The site on leptin from the harbor seal (Phoca vitulina) poses a mixed chemical problem. Its helices present a small patch of leucines bordered by aspartates, arginines and amide side chains. A binder has to cover the greasy patch while accommodating polar groups that lose contact with water when they are buried. Every structure and binding effect described here is a computational prediction, not a measurement.

The leptin sequence is: VPIQRVQDDTKTLIKTIITRINDISPPQGVCSRPRVAGLDFIPRVQSVRTLSGMDQILATYQQILTSLQSRSVVQIANDLANLRALLRLLASAKSCPVPRARGSDTIKGLGNVLRASVHSAEVVALSRLKAALQDMLRQLDRNPGC

The starting minibinder, 84 residues long, is: PRVPFNAGSLEDDNPERREHYLRIQLHLAEAAGDRAQVALAEYLLRNPGDPARILQAIYDFFRREGRPEGERQVREALEELARR

Structure prediction before any mutation:
């Protein structure tokens, strides 16, 4: 399979996910007031220069969104699964080492926190995921490392 | 060496998104060397249809092939679609 085609489809999927986030959570952020206390387990946006780092961040979001048990984010979680598979395919094309999956044992106490603040967790997670995806779009054009 | 099949993305009402998801599945099946799943994805790309028809074809494929994880995922997607 031509790797450029895989990269193009990866970027298109990222754009689709961003569109879905915008449809669920319009960015009306002048008075955005989700409480962020207790939500530090949701990754903050940082520039990620490696395919493995992108995959790890997306694994965390996939776990968070699945744990919300919200009908509105099911399609996003499914799209993240596809995105992670494409990123691993891109990594394989560069002969990168295959990392172990580590999703569920990374976030202690997730169920208890989400039970207490599901709405805030959803709003913060989607906002931060969108920013991470926008950065990943930029980084994919810069030939990220392993 | 199985590639997870994400049937939930094929519930999308937008036919361009469904087609794009099928192309993604084609990439993953090709990388895994899964000739039967490659043939399925190519068939579905040539024969566009609504989500229920696509998902039913994939369900029948996974049943014929004896792929219970894929069968389960597609059944869940069909059930989710029926709730709409």

Residues belong to the binder unless labelled as leptin's. The binder's second helix lies across the site, with H20 and H27 hydrogen bonding to leptin's D9, and I24, L28 and A31 covering leptin's L13, A85, L86 and L89. Near the binder's N-terminus, a loop and the first helix meet a polar rim formed by leptin's Q75, N78, D79 and N82. Each step makes one mutation in the working design, the best sequence so far.

## Step 1: S9A

The thing to know about S9A is that it strengthens the predicted interaction with leptin. In the first helix, serine hydrogen bonds to leptin's D79, whereas alanine only grazes the rim. Nearby, N6 gains a hydrogen bond to leptin's Q75, and P4 engages leptin's A81 and N82. Alanine favors helices and may help this segment settle, outweighing the lost bond. S9A joins the working design.

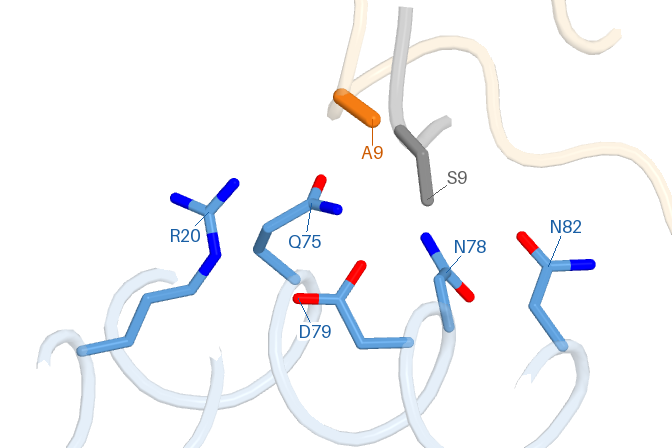
S9A, with the old side chain in gray, the new one in orange, and leptin's R20, Q75, N78, D79 and N82 in blue. Only one of the repeated predictions is pictured each time, with dashes for its possible hydrogen bonds; a bond that most other predictions lack is treated as absent in the text.

## Step 2: R17H

Under R17H, predicted binding is far worse. This second-helix arginine lies near leptin's R20, so removing its positive charge might seem helpful. Histidine, however, finds no lasting contact, and the P4 and N6 contacts gained in step 1 disappear. Any relief from repulsion apparently fails to compensate, and R17 stays.

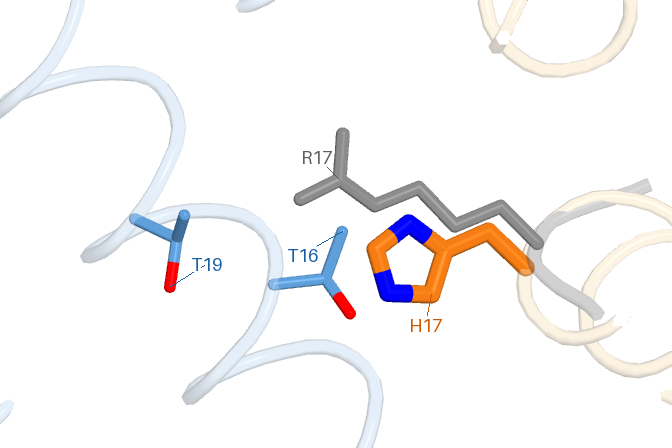
R17H beside leptin's T16 and T19.

## Step 3: H27D

H27D has little effect on predicted binding. In the second helix, histidine rests against leptin's R5, V6 and D9 and hydrogen bonds to the last of these. Aspartate exchanges all this for a salt bridge to leptin's R5, while bringing negative charge close to leptin's D9. The gains and costs seem to cancel, so the working design keeps H27.

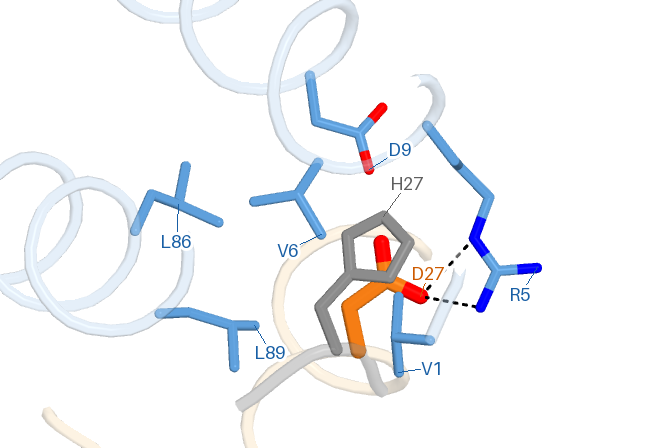
H27D among leptin residues including R5, V6 and D9.

## Step 4: N6Y

The N6Y variant shows reduced binding in the prediction. From its loop, asparagine hydrogen bonds to leptin's Q75, D79 and N82, while tyrosine merely leans on leptin's N82. A compact polar group probably fits among these partners in a way that a large ring cannot. The mutation is dropped.

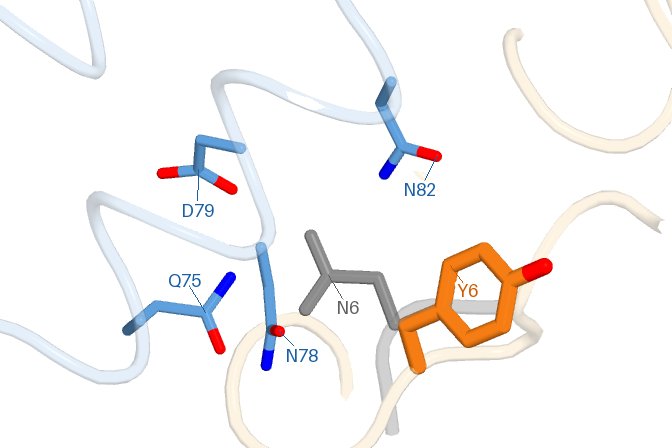
N6Y with leptin's Q75, N78, D79 and N82.

## Step 5: R17N

The R17N variant's affinity is expected to sink far below that of the working design. Asparagine removes the positive charge near leptin's R20 but only brushes leptin's T16. As with histidine, P4 loses its contacts and N6 loses its bond to leptin's Q75, suggesting an effect that spreads beyond the mutated position. Arginine is retained.

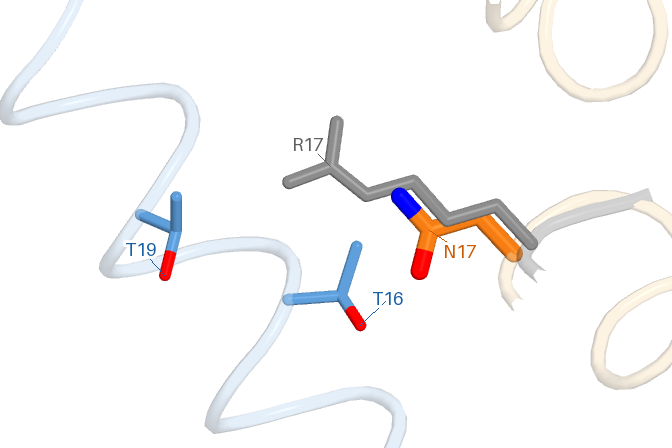
R17N near leptin's T16 and T19.

## Step 6: R17T

The point to take from R17T is that it leaves the modelled interaction about where it was. Threonine also removes the charge, makes only glancing contact with leptin's R20 and loses the P4 contacts. Those changes alone therefore cannot explain steps 2 and 5. New contacts from V3 to leptin's A81 and from Y21 to leptin's N82 may compensate here. The mutation is not carried forward.

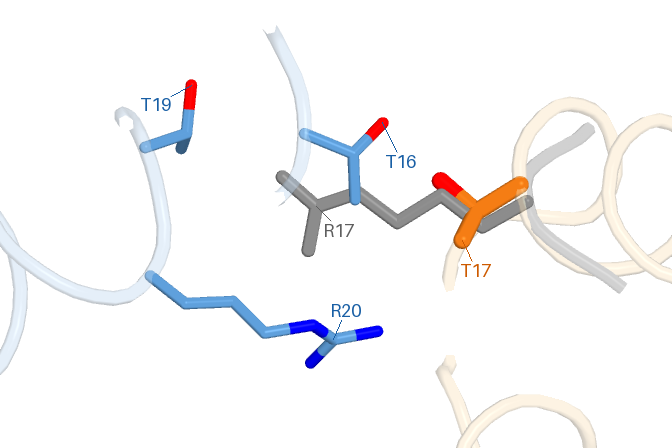
R17T with leptin's T16, T19 and R20.

## Step 7: G70A

Under G70A, computed binding is worse. Neither residue makes steady contact with leptin from this position in the fifth helix. The added methyl group might disturb the binder's own packing, but the contacts offer no direct explanation. Glycine stays.

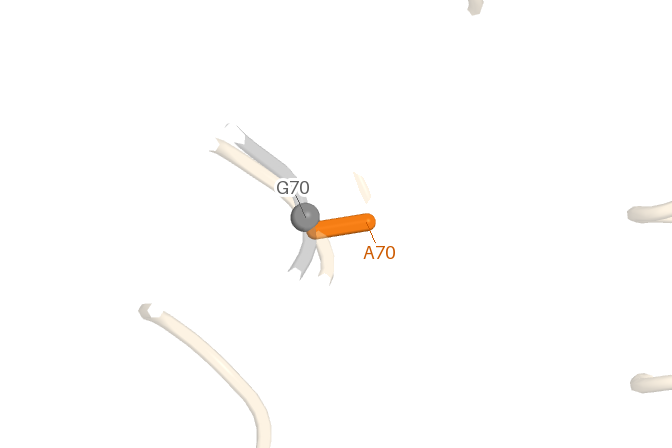
G70A, with no leptin residue close enough to be drawn.

## Step 8: Y21V

Y21V makes essentially no difference to predicted binding. In the working design, this second-helix tyrosine only skims leptin's N82, and valine has no stable partner on leptin. The ring appears to contribute little at this stage. The working design is unchanged.

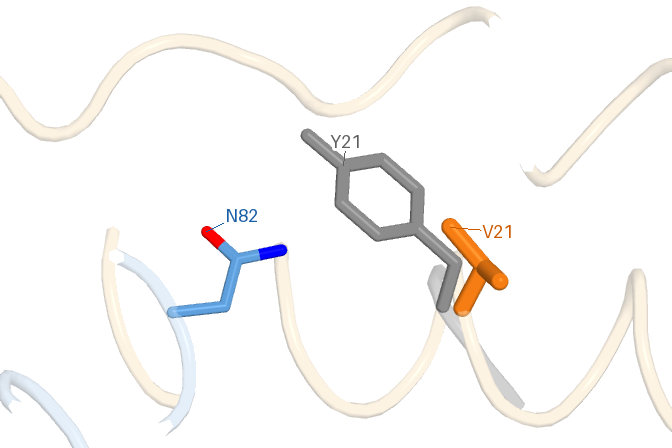
Y21V beside leptin's N82.

## Step 9: I24T

The I24T variant shows weaker modelled binding. Isoleucine reaches from the second helix to both L13 and L86 of leptin, while threonine keeps only the latter contact. A smaller side chain carrying a hydroxyl probably covers this hydrophobic patch less well. I24 is kept.

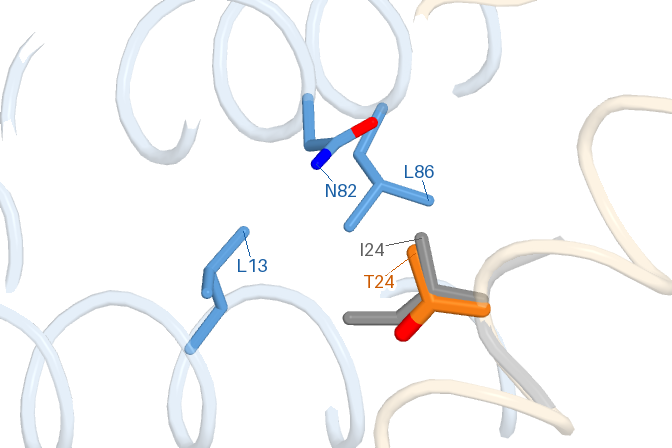
I24T with leptin's L13, N82 and L86.

## Step 10: Y21D

The Y21D variant's affinity is predicted to fall below that of the working design. Aspartate replaces a faint contact with leptin's N82 by a salt bridge to leptin's R20. Since valine is tolerated, loss of the ring is an unlikely cause. Stripping water from the new charge may cost more than the bridge returns, and Y21 remains.

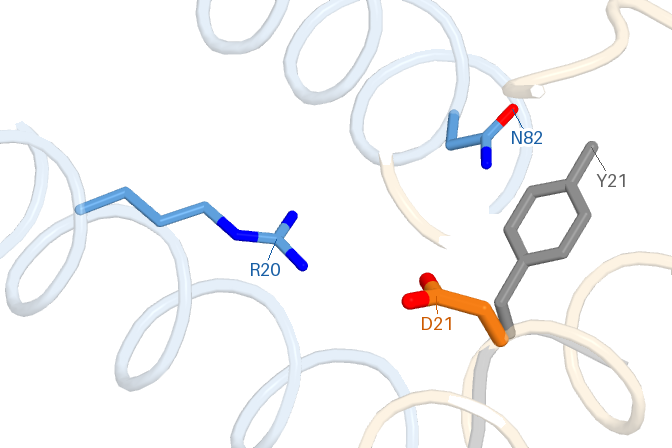
Y21D with leptin's R20 and N82.

## Step 11: N6D

What matters about N6D is that it strengthens the computed interaction. Asparagine hydrogen bonds to leptin's Q75, D79 and N82, while the similarly shaped aspartate bonds to leptin's Q75, N78 and N82. A carboxylate is a strong acceptor for these amide donors, which may outweigh its closeness to leptin's negative D79. The P4 contacts vanish here too, so they seem dispensable. N6D joins S9A in the working design.

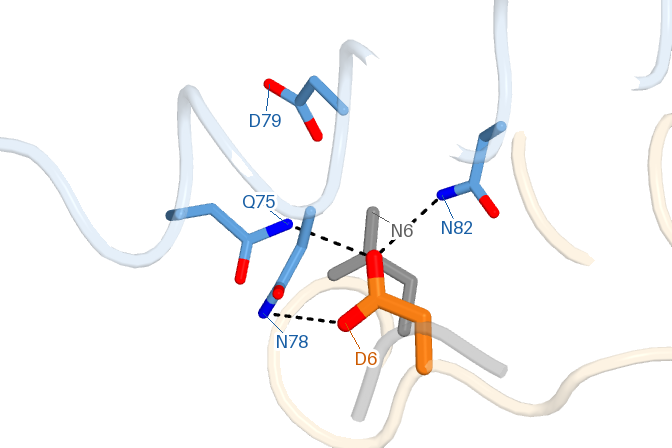
N6D among leptin's Q75, N78, D79 and N82.

## Step 12: G8Q

Under G8Q, predicted binding is largely unaffected. Glycine, in the first helix, scarcely meets leptin's Q75, whereas glutamine hydrogen bonds to leptin's N78. Other bonds form too, but H20 loses one to leptin's D9. That loss and the cost of ordering a flexible side chain may offset the gains. G8 stays.

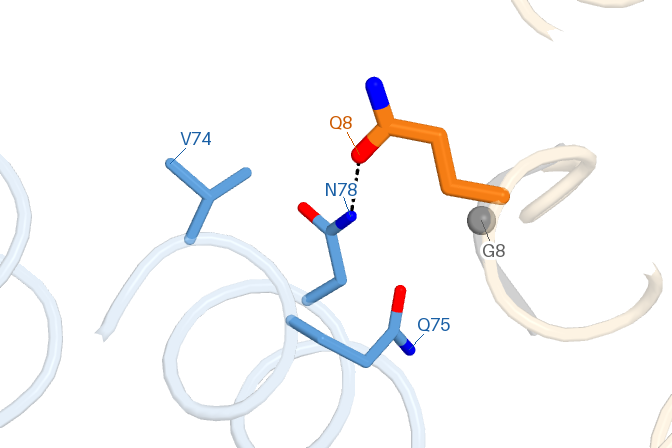
G8Q near leptin's V74, Q75 and N78.

## Step 13: D12W

D12W has no clear effect on modelled binding. The loop aspartate's salt bridge to leptin's R20 is lost, and tryptophan finds no steady contact. Meanwhile, R2 engages leptin's A81 and N82. Either the bridge is worth little or these new contacts make up for it. The working design keeps D12.

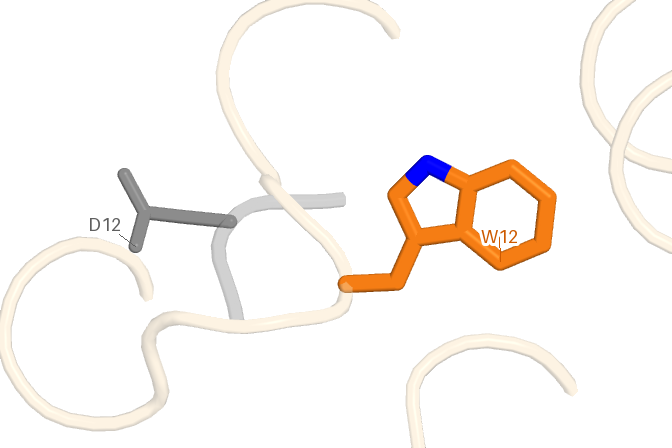
D12W, with the old binder laid onto the new pose and no leptin residue close enough to be drawn.

## Step 14: A9Q

The A9Q variant shows greatly reduced binding in the prediction. Where alanine lightly touches leptin's Q75, glutamine presses against it and restores a hydrogen bond to leptin's D79. However, D6 loses its bonds to leptin's Q75 and N78, and D12 loses its salt bridge. The longer side chain probably crowds its neighbors out of position, so alanine is retained.

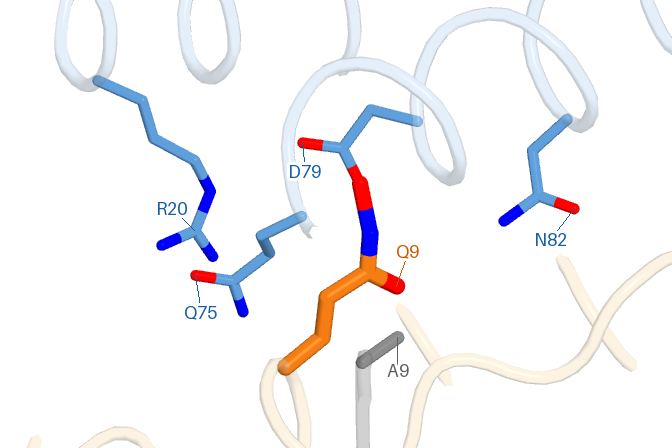
A9Q with leptin's R20, Q75, D79 and N82.

## Step 15: R17I

The R17I variant's affinity is expected to drop below that of the working design. Arginine now rests on leptin's T16, which isoleucine hardly reaches, and the mutation also costs H20 its hydrogen bonds to leptin's D9. The second helix may be shifting, although no simple rule of size or polarity explains why only threonine is tolerated among the replacements tried. R17 stays.

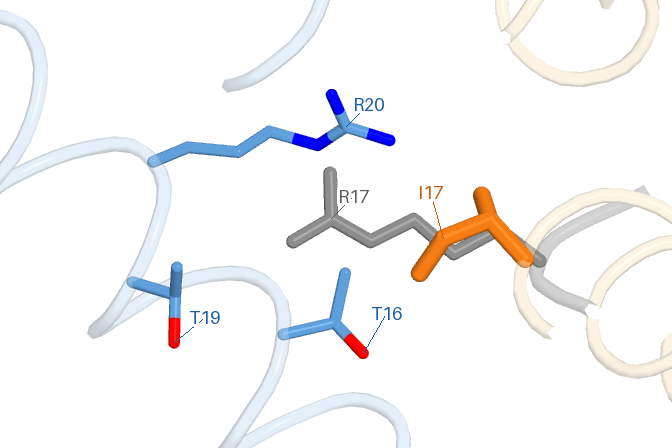
R17I beside leptin's T16, T19 and R20.

## Step 16: A7E

The thing to know about A7E is that it leaves the predicted interaction essentially alone. Neither side chain makes lasting contact with leptin from this first-helix position, and no other contacts change. The added charge probably sits in water. The mutation is not adopted.

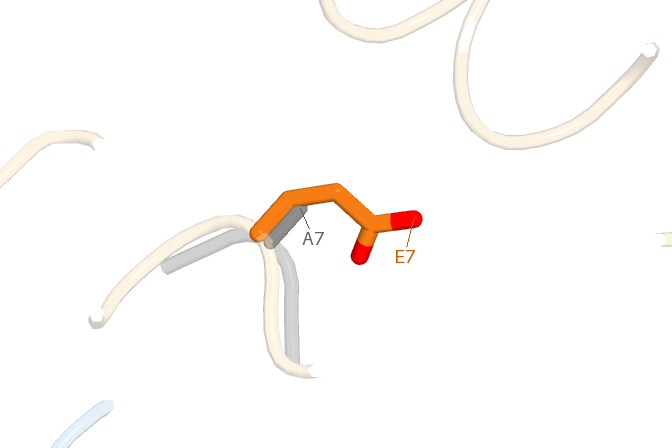
A7E, with no leptin residue near enough to show.

## Step 17: H27K

Under H27K, modelled binding is far worse. Lysine forms a salt bridge with leptin's D9 but gives up histidine's packing against leptin's R5 and V6. H20 also loses its hydrogen bonds to leptin's D9, and R17 comes off leptin's T16. Because aspartate is tolerated at position 27, losing the ring is unlikely to be the whole cause, and lysine may be competing with H20 for the same partner. H27 is kept.

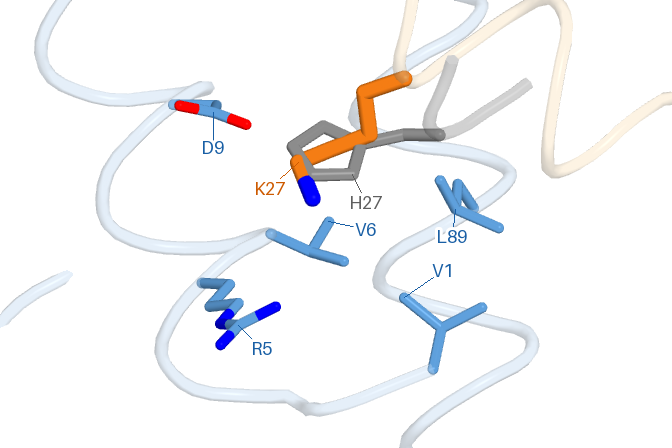
H27K among leptin's V1, R5, V6, D9 and L89.

## Step 18: I58A

I58A improves predicted binding. The position lies in the fourth helix, where neither residue steadily touches leptin. The one contact gained is between L28 and leptin's L86. A smaller side chain may let the binder's helices settle differently, though the contacts do not establish a mechanism. I58A is carried forward.

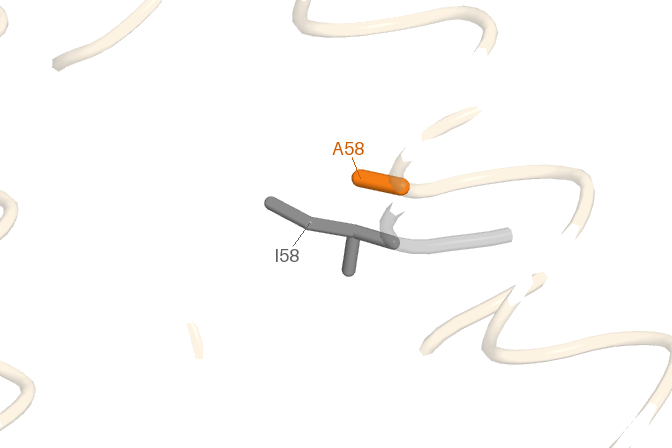
I58A, with no leptin residue close enough to be drawn.

## What this site wants from a binder

The best design combines N6D, S9A and I58A. It is predicted to bind far better than the starting design, and its interface is modelled with confidence.

Its sequence is: PRVPFDAGALEDDNPERREHYLRIQLHLAEAAGDRAQVALAEYLLRNPGDPARILQAAYDFFRREGRPEGERQVREALEELARR

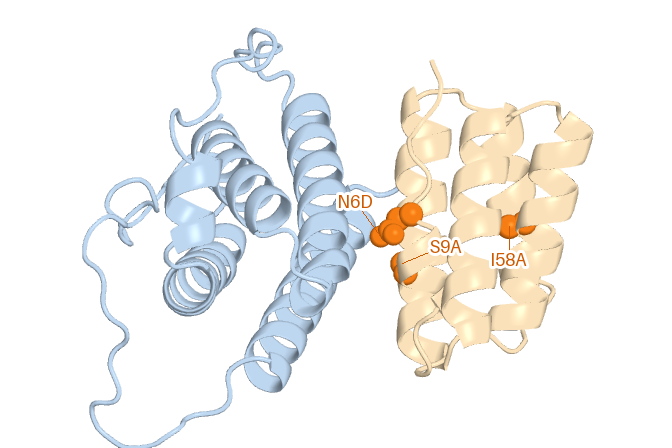
The final complex, with leptin in pale blue, the binder in pale orange, and the side chains changed by N6D, S9A and I58A as orange spheres.

The predictions favor hydrophobic cover for leptin's leucine patch, supplied by I24, L28 and A31. Of these, only position 24 is tested, and it prefers isoleucine to threonine. Alongside them, H20 and H27 combine packing with hydrogen bonds to leptin's D9, which also forms a salt bridge with R23. Position 27 accepts aspartate, but lysine is strongly disfavored.

At the polar rim, the predictions favor a compact hydrogen-bond acceptor at position 6, facing leptin's Q75, N78 and N82, and a small alanine at position 9. The bulkier replacements tried at both positions fare worse. Position 17 does best with arginine or threonine, while positions 7, 8 and 12 tolerate the changes tried. Away from the interface, glycine is preferred at 70 and alanine at 58.

The predictions also argue against adding a polar contact without weighing its cost. Glutamine at 9, aspartate at 21 and lysine at 27 each gain a hydrogen bond or salt bridge, yet each weakens predicted binding.